Interviewer: A lone tryptophan sits on a strand of our target, a PilZ domain-containing protein from Alphaproteobacteria. The binder is a nanobody.

The target sequence is: MRKIDTNKANYVGLDQRLSPRSDVYCRLPFVLPDGRQEMCTCVNISADGLLMRYERGLEPGDLVIFRMPIVGRITAKVIWSLGGKTGVQFDRMIGVEDYLPMIRAMGARGDLN

The starting nanobody is: EVQLVESGGGLVQPGGSLTLSCAASGFTISNYMVAWYRQAPGKKRELVAGVIDAGDGDYMDSVKGRFTISRDNAKNSVYLQMNSLRAEDTAVYYCAASRGHTFRGDYWGQGTLVTVSS

Here is the predicted structure of the unmutated complex.
């Protein structure tokens, strides 16, 4: 009898950690996969990624580099892009000691003013 | 128990319409970004439509004008209205909900098959 391979639906929820989002609404310099330097509008951010508006041209899997306040350069992978909105995952989690100063510098209200 | 359950898939002729439903239980869908993904045989899963921020839905180019995502918070459900279906829309459709901005999919359904064929 042959082993039945149940090809389960691909689940991405490998981890129940929830990264709180901070609404920041700031312009943010970043480097495109082709090396061009551009500006996006960061809409919200968490310790492990951000949502940005940028006119288009990004594909899931693309690597981009942001220049963040406090944190400096951080590489991110494009997870999705839809309708001029792009969600990315950073290549590392931003530590607590950097996160709050970063969102404060970006003009966020995540520290409750 | 946390679940997302899709329904409404089936066989439809080109030009036809289907409504997919996604019912959430064990959590409140209105606190989440919601999306529909699809995966055709041999292809990577792709994001089709989402309610990503507080605005209207967003769509991939090939379905814009044909598909409409909506949310009914009172029924704790998400819908995908699919009109003017084409053979290329054949796929397993998945509902996803995420509290993270990256749509990494905190919760996923098991999928519902849509086949568009003569």
């Amino acid at each position: 009898m042959r082993k039945i391979d149940t090809n389960k639906a691909n689940y991405v929820g490998l981890d129940q950690r929830l990264s709180p989002r901070s609404d920041v609404y700031c312009r943010l310099p970043f480097v495109l996969p082709d090396g061009r330097q551009e500006m996006c509008t960061c809409v919200n951010i968490s310790a492990d990624g951000l949502l940005m508006r940028y006119e288009r041209g990004l594909e899931p899997g693309d690597l981009v580099i942001f220049r963040m306040p406090i944190v400096g350069r951080i590489t991110a992978k494009v997870i999705w892009s839809l309708g001029g909105k792009t969600g990315v995952q950073f290549d590392r989690m931003i530590g607590v000691e950097d996160y709050l100063p970063m969102i404060r510098a970006m003009g966020a209200r995540g520290d409750l003013n | 128990e946390v679940q997302l359950v899709e329904s409404g898939g089936g066989l439809v002729q080109p030009g036809g319409s289907l409504t997919l439903s996604c019912a959430a239980s064990g959590f409140t869908i209105s606190n989440y970004m919601v999306a529909w993904y699809r995966q055709a045989p041999g292809k990577k899963r792709e994001l089709v439509a989402g309610v990503i921020d507080a605005g209207d839905g967003d769509y991939m180019d090939s379905v814009k004008g044909r598909f409409t995502i909506s949310r009914d918070n009172a029924k704790n459900s998400v819908y995908l209205q699919m009109n003017s279906l084409r053979a290329e829309d054949t796929a397993v459709y998945y509902c996803a909900a995420s509290r993270g901005h990256t749509f990494r999919g905190d919760y996923w359904g098991q999928g519902t098959l849509v086949t568009v064929s003569s």

How should we read what follows?

Designer: Every structure and binding effect here is a computed prediction, not an experimental result. Numbering runs sequentially along each chain, with no antibody scheme. Edits are always in the binder, and each variant is compared with the baseline, the best design so far.

Interviewer: Suppose Asn31Thr and Met33Ile were present in CDR1. The start has no reliable pose, so neither old residue has contacts to describe. Would this become a poorer binder?

Designer: Yes, a poorer one, by prediction. Both new side chains branch near the backbone, but the variant also lacks a dependable pose, so contacts can't explain the decline. The start remains the baseline.

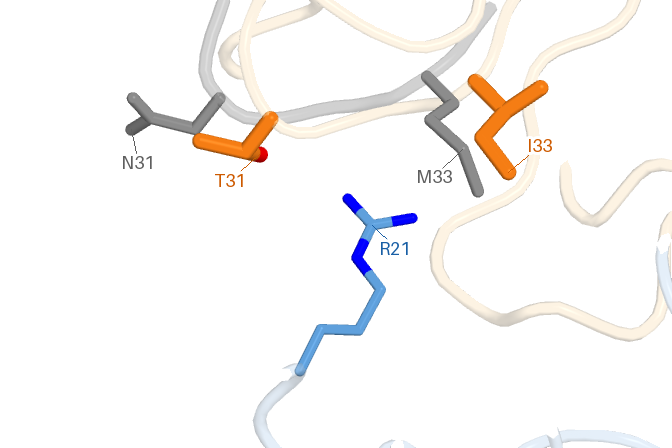
Asn31Thr and Met33Ile near target Arg21, with old side chains gray, new ones orange and target residues blue. Dashes in these pictures mark polar contacts in a single prediction; some don't hold up in repeat predictions, and the text doesn't count them.

Interviewer: Ile52Phe in CDR2 comes with Phe103Leu in CDR3, again with no known contacts beforehand. Does the pair help or hurt?

Designer: It helps predicted binding and becomes the baseline. A credible pose appears, with Phe52 against target Trp80 and Leu82, and Leu103 also against Trp80. Covering this hydrophobic strand surface probably anchors the nanobody, though neither edit can take sole credit.

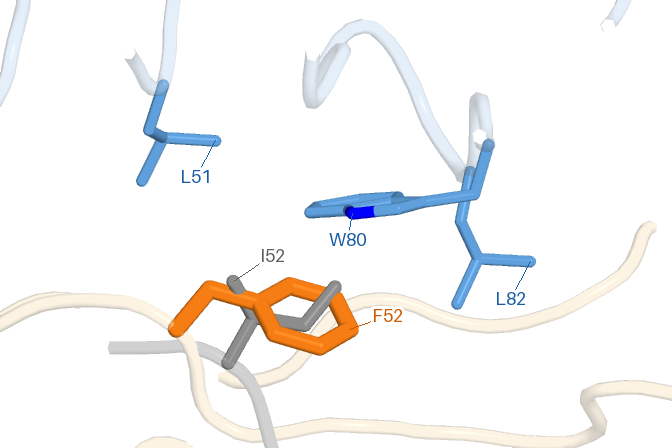
Ile52Phe with target Leu51, Trp80 and Leu82.

Interviewer: In CDR2, Asp58 rests on target Leu82 and forms a salt bridge with target Lys85. Would you keep the Asp58Ser variant or drop it?

Designer: Keep it as the baseline; modelled binding improves. Ser58 still meets Leu82, and although the salt bridge goes, the backbone of binder Asp56 gains a hydrogen bond to Lys85. A small neutral residue may let this acidic loop settle better around the lysine.

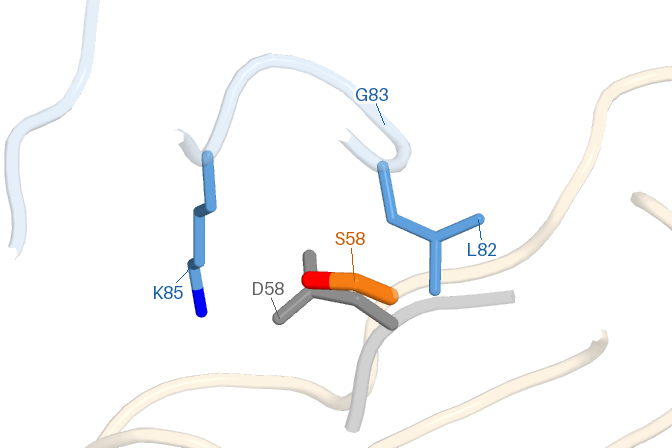
Asp58Ser with target Leu82, Gly83 and Lys85.

Interviewer: Tyr32 in CDR1 only grazes target Arg21, and Ala54 in CDR2 just reaches target Tyr25. With Tyr32Asp and Ala54Gly, would the binder be poorer?

Designer: Yes, far poorer in the prediction. Neither new residue holds a steady contact, and the pose shifts. Binder His101 gains packing against target Asn44, but binder Met33 leaves target Arg21 and Leu51, and binder Asp53 leaves target Val43. The old residues may support the loops' shapes despite touching so little.

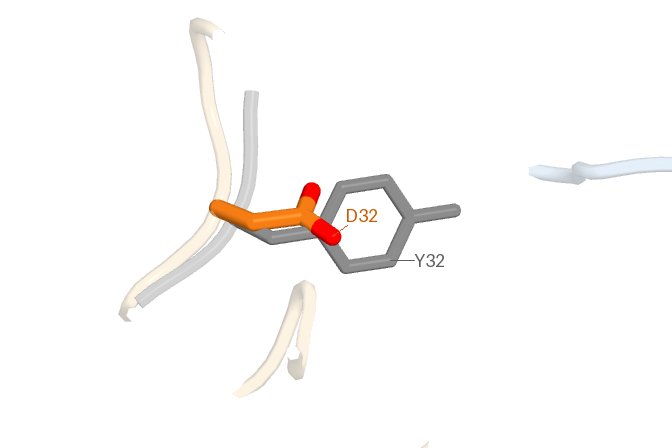
Tyr32Asp, with no target residue near enough to be drawn.

Interviewer: Arg99 in CDR3 hydrogen-bonds through its backbone to target Arg21. Does Arg99Asn help or hurt?

Designer: It hurts computed binding. Asn99 makes the same backbone bond, so the contacts don't account for the loss. Arginine stays.

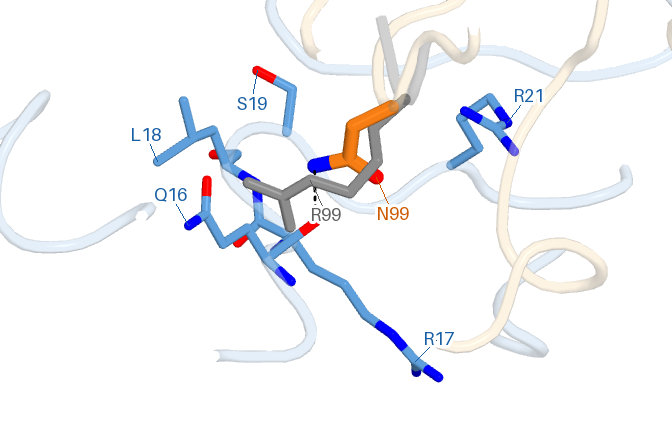
Arg99Asn with target Gln16, Arg17, Leu18, Ser19 and Arg21.

Interviewer: Binder Asp53, in CDR2, lies against target Val43 and Lys85, forming a salt bridge with the lysine. Ser58 touches target Leu82. Would you keep or drop a variant with Asp53Asn and Ser58Gly?

Designer: Drop it; predicted binding suffers badly, and no reliable pose remains. Asparagine removes the charge facing Lys85, while glycine loosens the backbone. Either could be responsible.

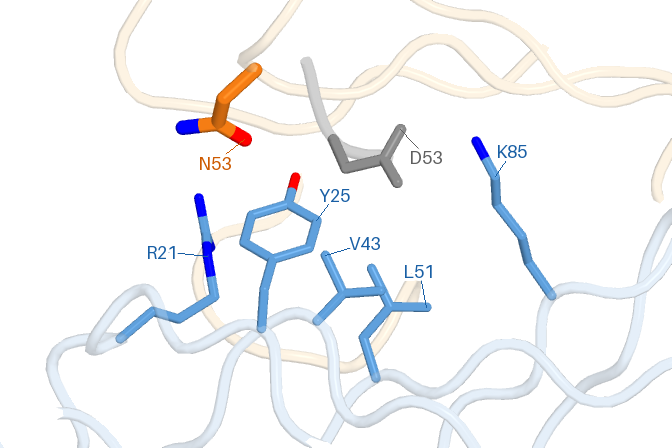
Asp53Asn with target Arg21, Tyr25, Val43, Leu51 and Lys85.

Interviewer: Suppose Ser58Asp and Arg99Leu were present, replacing the serine on target Leu82 and the arginine whose backbone bonds to target Arg21. Would binding be poorer?

Designer: Yes, it is expected to be. The pose shifts, though Leu99 retains the backbone bond. Asp58 touches Leu82 and target Lys85 and restores the salt bridge, while binder Asp56 loses its backbone bond to that lysine. This reverses the earlier trade, suggesting the bridge isn't worth its cost, but Leu99 may contribute too.

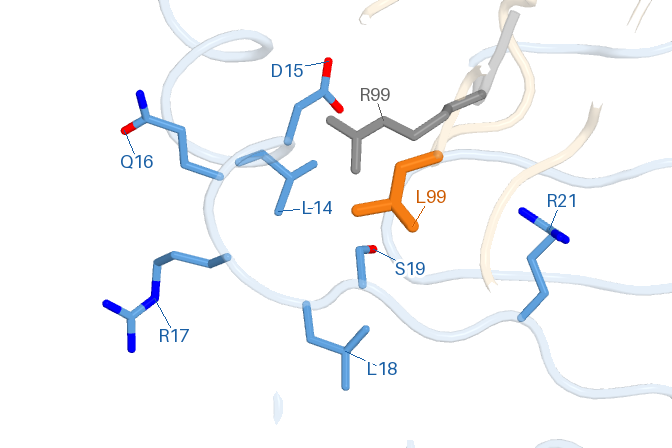
Arg99Leu with target Leu14 through Ser19, and Arg21.

Interviewer: Leu103 leans on target Trp80. Does Leu103Gly help or hurt?

Designer: It hurts, in the model. Gly103 merely brushes target Ile79, and the nanobody moves. Binder His101 gains packing with target Asn44 and trades its backbone bond to Trp80 for one to target Asp48. Binder Met33 and Thr102 lose their packing on target Leu51 and Ile79, respectively. The leucine's bulk likely holds CDR3 in place against the tryptophan.

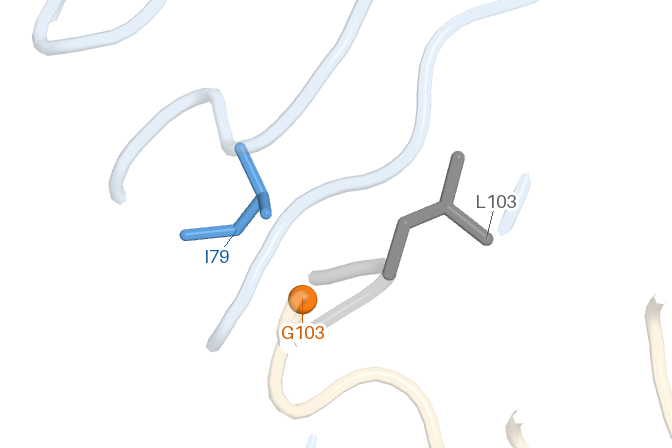
Leu103Gly with target Ile79.

Interviewer: His101 in CDR3 nestles among target Arg21, Ile45, Ser46, Gly49, Leu50 and Leu51. It hydrogen-bonds to target Asn44, Ser46 and the Gly49 backbone, and its own backbone bonds to target Trp80. Would you keep the His101Asp variant or drop it?

Designer: Drop it; modelled binding suffers. Asp101 stays in the pocket, bonding to Ser46 and the backbones of Ile45 and Ser46. But the pose shifts, binder Asn31 and Arg99 lose their backbone bonds to Arg21, and binder Met33 leaves Leu51. Burying a charge among hydrophobic side chains probably costs more than those hydrogen bonds repay.

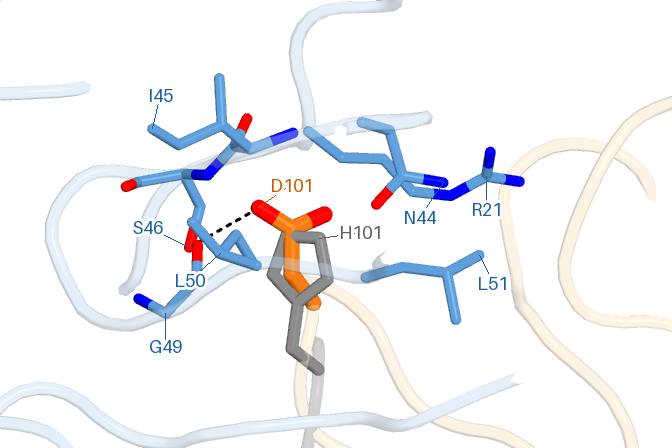
His101Asp with target Arg21, Asn44, Ile45, Ser46, Gly49, Leu50 and Leu51.

Interviewer: Take Tyr32Arg with Leu103Ala. The tyrosine skims target Arg21, and the leucine sits on target Trp80. Would this be a poorer binder?

Designer: Yes, a much poorer one by prediction, with no trustworthy pose. Alanine may be too short to cover Trp80, and the new arginine may repel Arg21. Their effects can't be separated here.

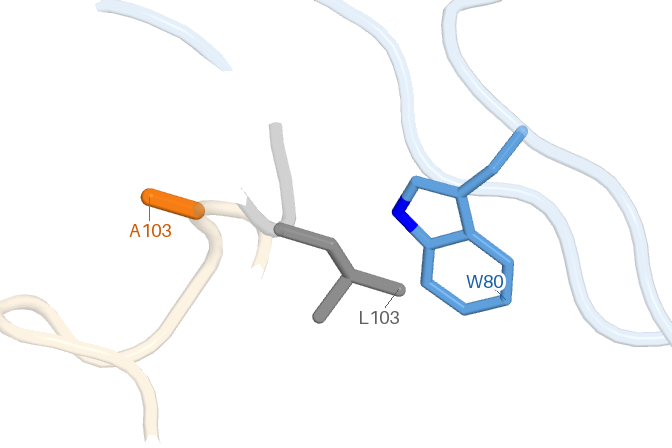
Leu103Ala with target Trp80.

Interviewer: In the baseline's CDR2, Phe52 contacts target Leu51, Trp80 and Leu82, while Gly55 scarcely meets target Lys85. Do Phe52Val and Gly55Tyr help or hurt?

Designer: They hurt predicted binding. Val52 reaches Leu51 and Trp80 but not Leu82, and binder Met33 loses Leu51. Tyr55 finds target Tyr25, and binder Ser58 gains a hydrogen bond to Lys85. Those additions may not compensate for thinner coverage of the hydrophobic patch, or the loop may need its glycine.

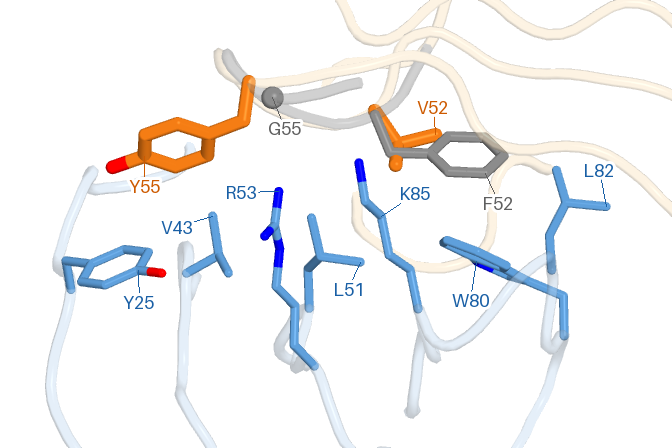
Phe52Val and Gly55Tyr with target Tyr25, Leu51, Trp80, Leu82 and Lys85.

Interviewer: Phe52Glu replaces that same ring, and Tyr59Glu changes a CDR2 residue in glancing contact with target Leu82 and Gly83. Keep the variant or drop it?

Designer: Drop it; computed binding falls sharply, and the pose becomes uncertain. A carboxylate is probably a poor partner for tryptophan and leucine, although both edits add negative charge to an already acidic loop.

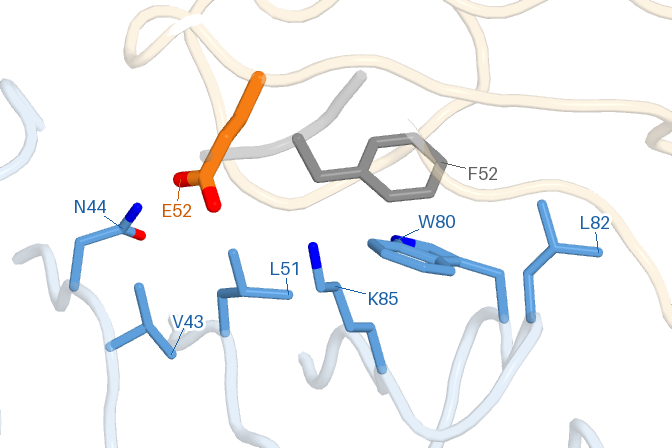
Phe52Glu with target Val43, Leu51, Trp80, Leu82 and Lys85.

Interviewer: Also in CDR2, Gly50 lightly touches target Leu82, and the Asp56 backbone bonds to target Lys85. Suppose Gly50Tyr and Asp56Gly were present. Would binding be poorer?

Designer: Yes, far poorer in the model, which can't place the nanobody with confidence. Tyrosine may crowd the surface around Leu82, and glycine may unsettle the backbone facing Lys85.

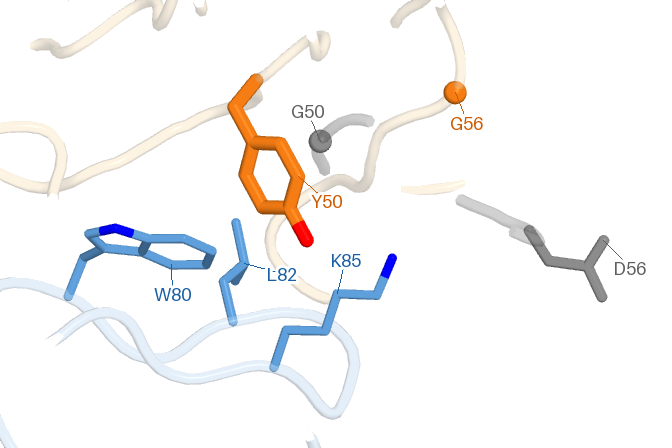
Gly50Tyr and Asp56Gly with target Trp80, Leu82 and Lys85.

Interviewer: Asp53Tyr and Ser58Trp replace the aspartate on target Val43 and Lys85 and the serine on target Leu82. Do they help or hurt?

Designer: They hurt predicted binding greatly, leaving no convincing pose. Tyrosine can't form the salt bridge, and large rings may not fit where short side chains sit.

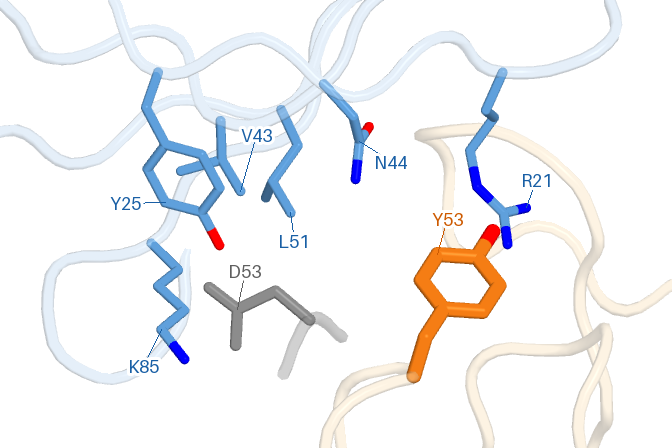
Asp53Tyr with target Arg21, Tyr25, Val43, Asn44, Leu51 and Lys85.

Interviewer: Phe52Ile removes the ring from target Leu51, Trp80 and Leu82, and Arg99Leu changes a backbone partner of target Arg21. Would you keep this variant or drop it?

Designer: Drop it; expected binding suffers severely, and there is no dependable pose. Leu99 allows a pose in the variant with Asp58, so suspicion falls on Ile52, which the start also has. Still, Val52 keeps a pose alongside Tyr55, so the ring seems preferred rather than indispensable.

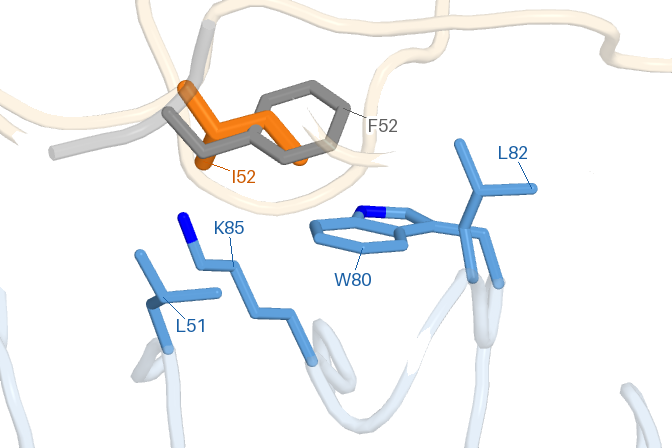
Phe52Ile with target Leu51, Trp80, Leu82 and Lys85.

Interviewer: Suppose His101Ile and Thr102Leu were present in CDR3. The histidine has its pocket and hydrogen bonds to target Asn44, Ser46, Gly49 and Trp80, and the threonine touches target Ile79 and Gln89. Would this become a poorer binder?

Designer: No, a better one by prediction, and it becomes the baseline. In a shifted pose, Ile101 fits against target Arg21, Asn44, Ile45, Leu50 and Leu51, keeping the backbone bond to Trp80. Leu102 rests on Gln89. Binder Ser58 gains a hydrogen bond to target Lys85, while binder Met33 leaves Leu51. Nonpolar filling may suit the pocket better than side-chain hydrogen bonds, which fits the Asp101 result, but Leu102 could share the credit.

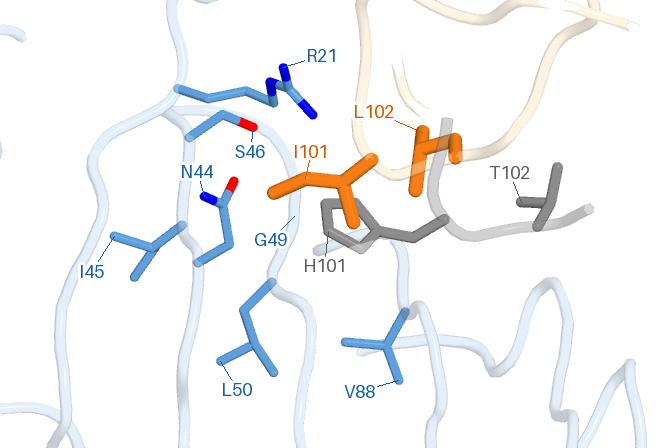
His101Ile and Thr102Leu with target Arg21, Asn44, Ile45, Ser46, Gly49, Leu50 and Val88.

Interviewer: Binder Met33 now lies against target Arg21, and Gly55 grazes target Arg53 and Lys85. Do Met33Ile and Gly55Asn help or hurt?

Designer: They hurt modelled binding. Neither new residue keeps a steady contact, and the pose moves. Binder Asp56 gains a salt bridge to Lys85, and binder Leu102 reaches target Val88. However, binder Asn31 loses its backbone bond to Arg21, and binder Asp53 loses its salt bridge to target Arg53 and its packing on Lys85. The flexibility of methionine, glycine or both may help seat these loops.

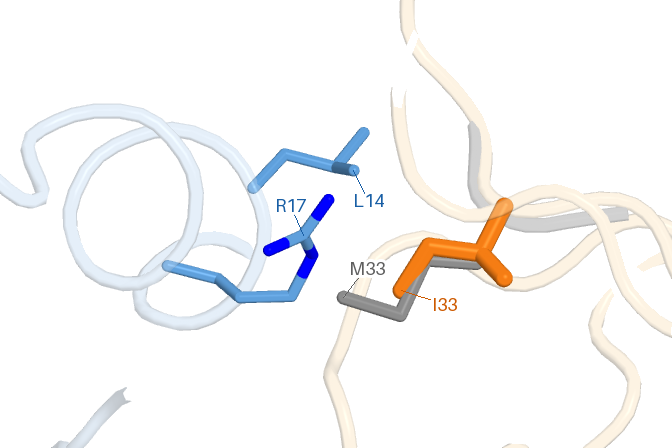
Met33Ile with target Leu14 and Arg17.

Interviewer: Which design comes out best?

Designer: The one carrying Ile52Phe, Asp58Ser, His101Ile, Thr102Leu and Phe103Leu. It is predicted to bind far better than the start, with a confidently modelled interface.

Its sequence is: EVQLVESGGGLVQPGGSLTLSCAASGFTISNYMVAWYRQAPGKKRELVAGVFDAGDGSYMDSVKGRFTISRDNAKNSVYLQMNSLRAEDTAVYYCAASRGILLRGDYWGQGTLVTVSS

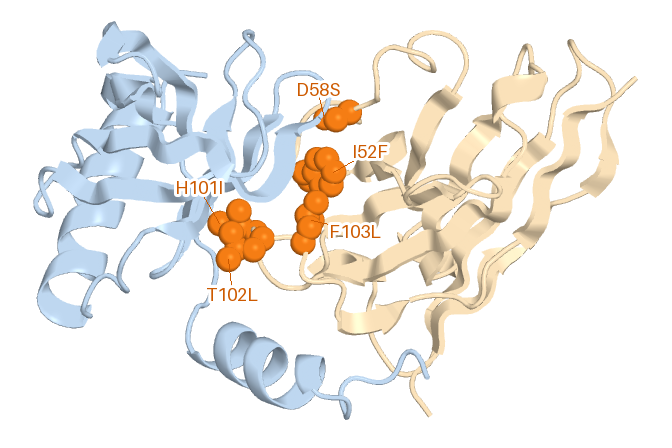
The final complex, with the target pale blue, the binder pale orange and side chains that differ from the start as orange spheres.

Interviewer: So what does this target want from a binder?

Designer: The predictions favor hydrophobic cover for target Trp80 and Leu82: binder Phe52 and framework Leu47 meet both, and Leu103 adds to the tryptophan's cover. They also favor nonpolar Ile101 in the pocket by target Ile45, Leu50 and Leu51, paired with Leu102 on target Gln89.

Polar contacts surround that core. Acidic binder Asp53 pairs with target Arg53 and Lys85, while small, neutral Ser58 and the Asp56 backbone hydrogen-bond to that lysine. Target Arg21 meets binder Met33 and the backbones of Asn31 and Arg99. Binder Arg104 bridges to target Asp15 and Asp48, though no variant tests it or Leu47.

The predictions disfavor aspartate at binder positions 58 and 101, asparagine at 99 and a tiny residue at 103. With less certainty, because those edits come in pairs, they also disfavor replacing binder Tyr32, Met33, Phe52, Asp53 or the glycines at 50 and 55. An added salt bridge or hydrogen bond seems worthwhile only if the surrounding contacts survive it.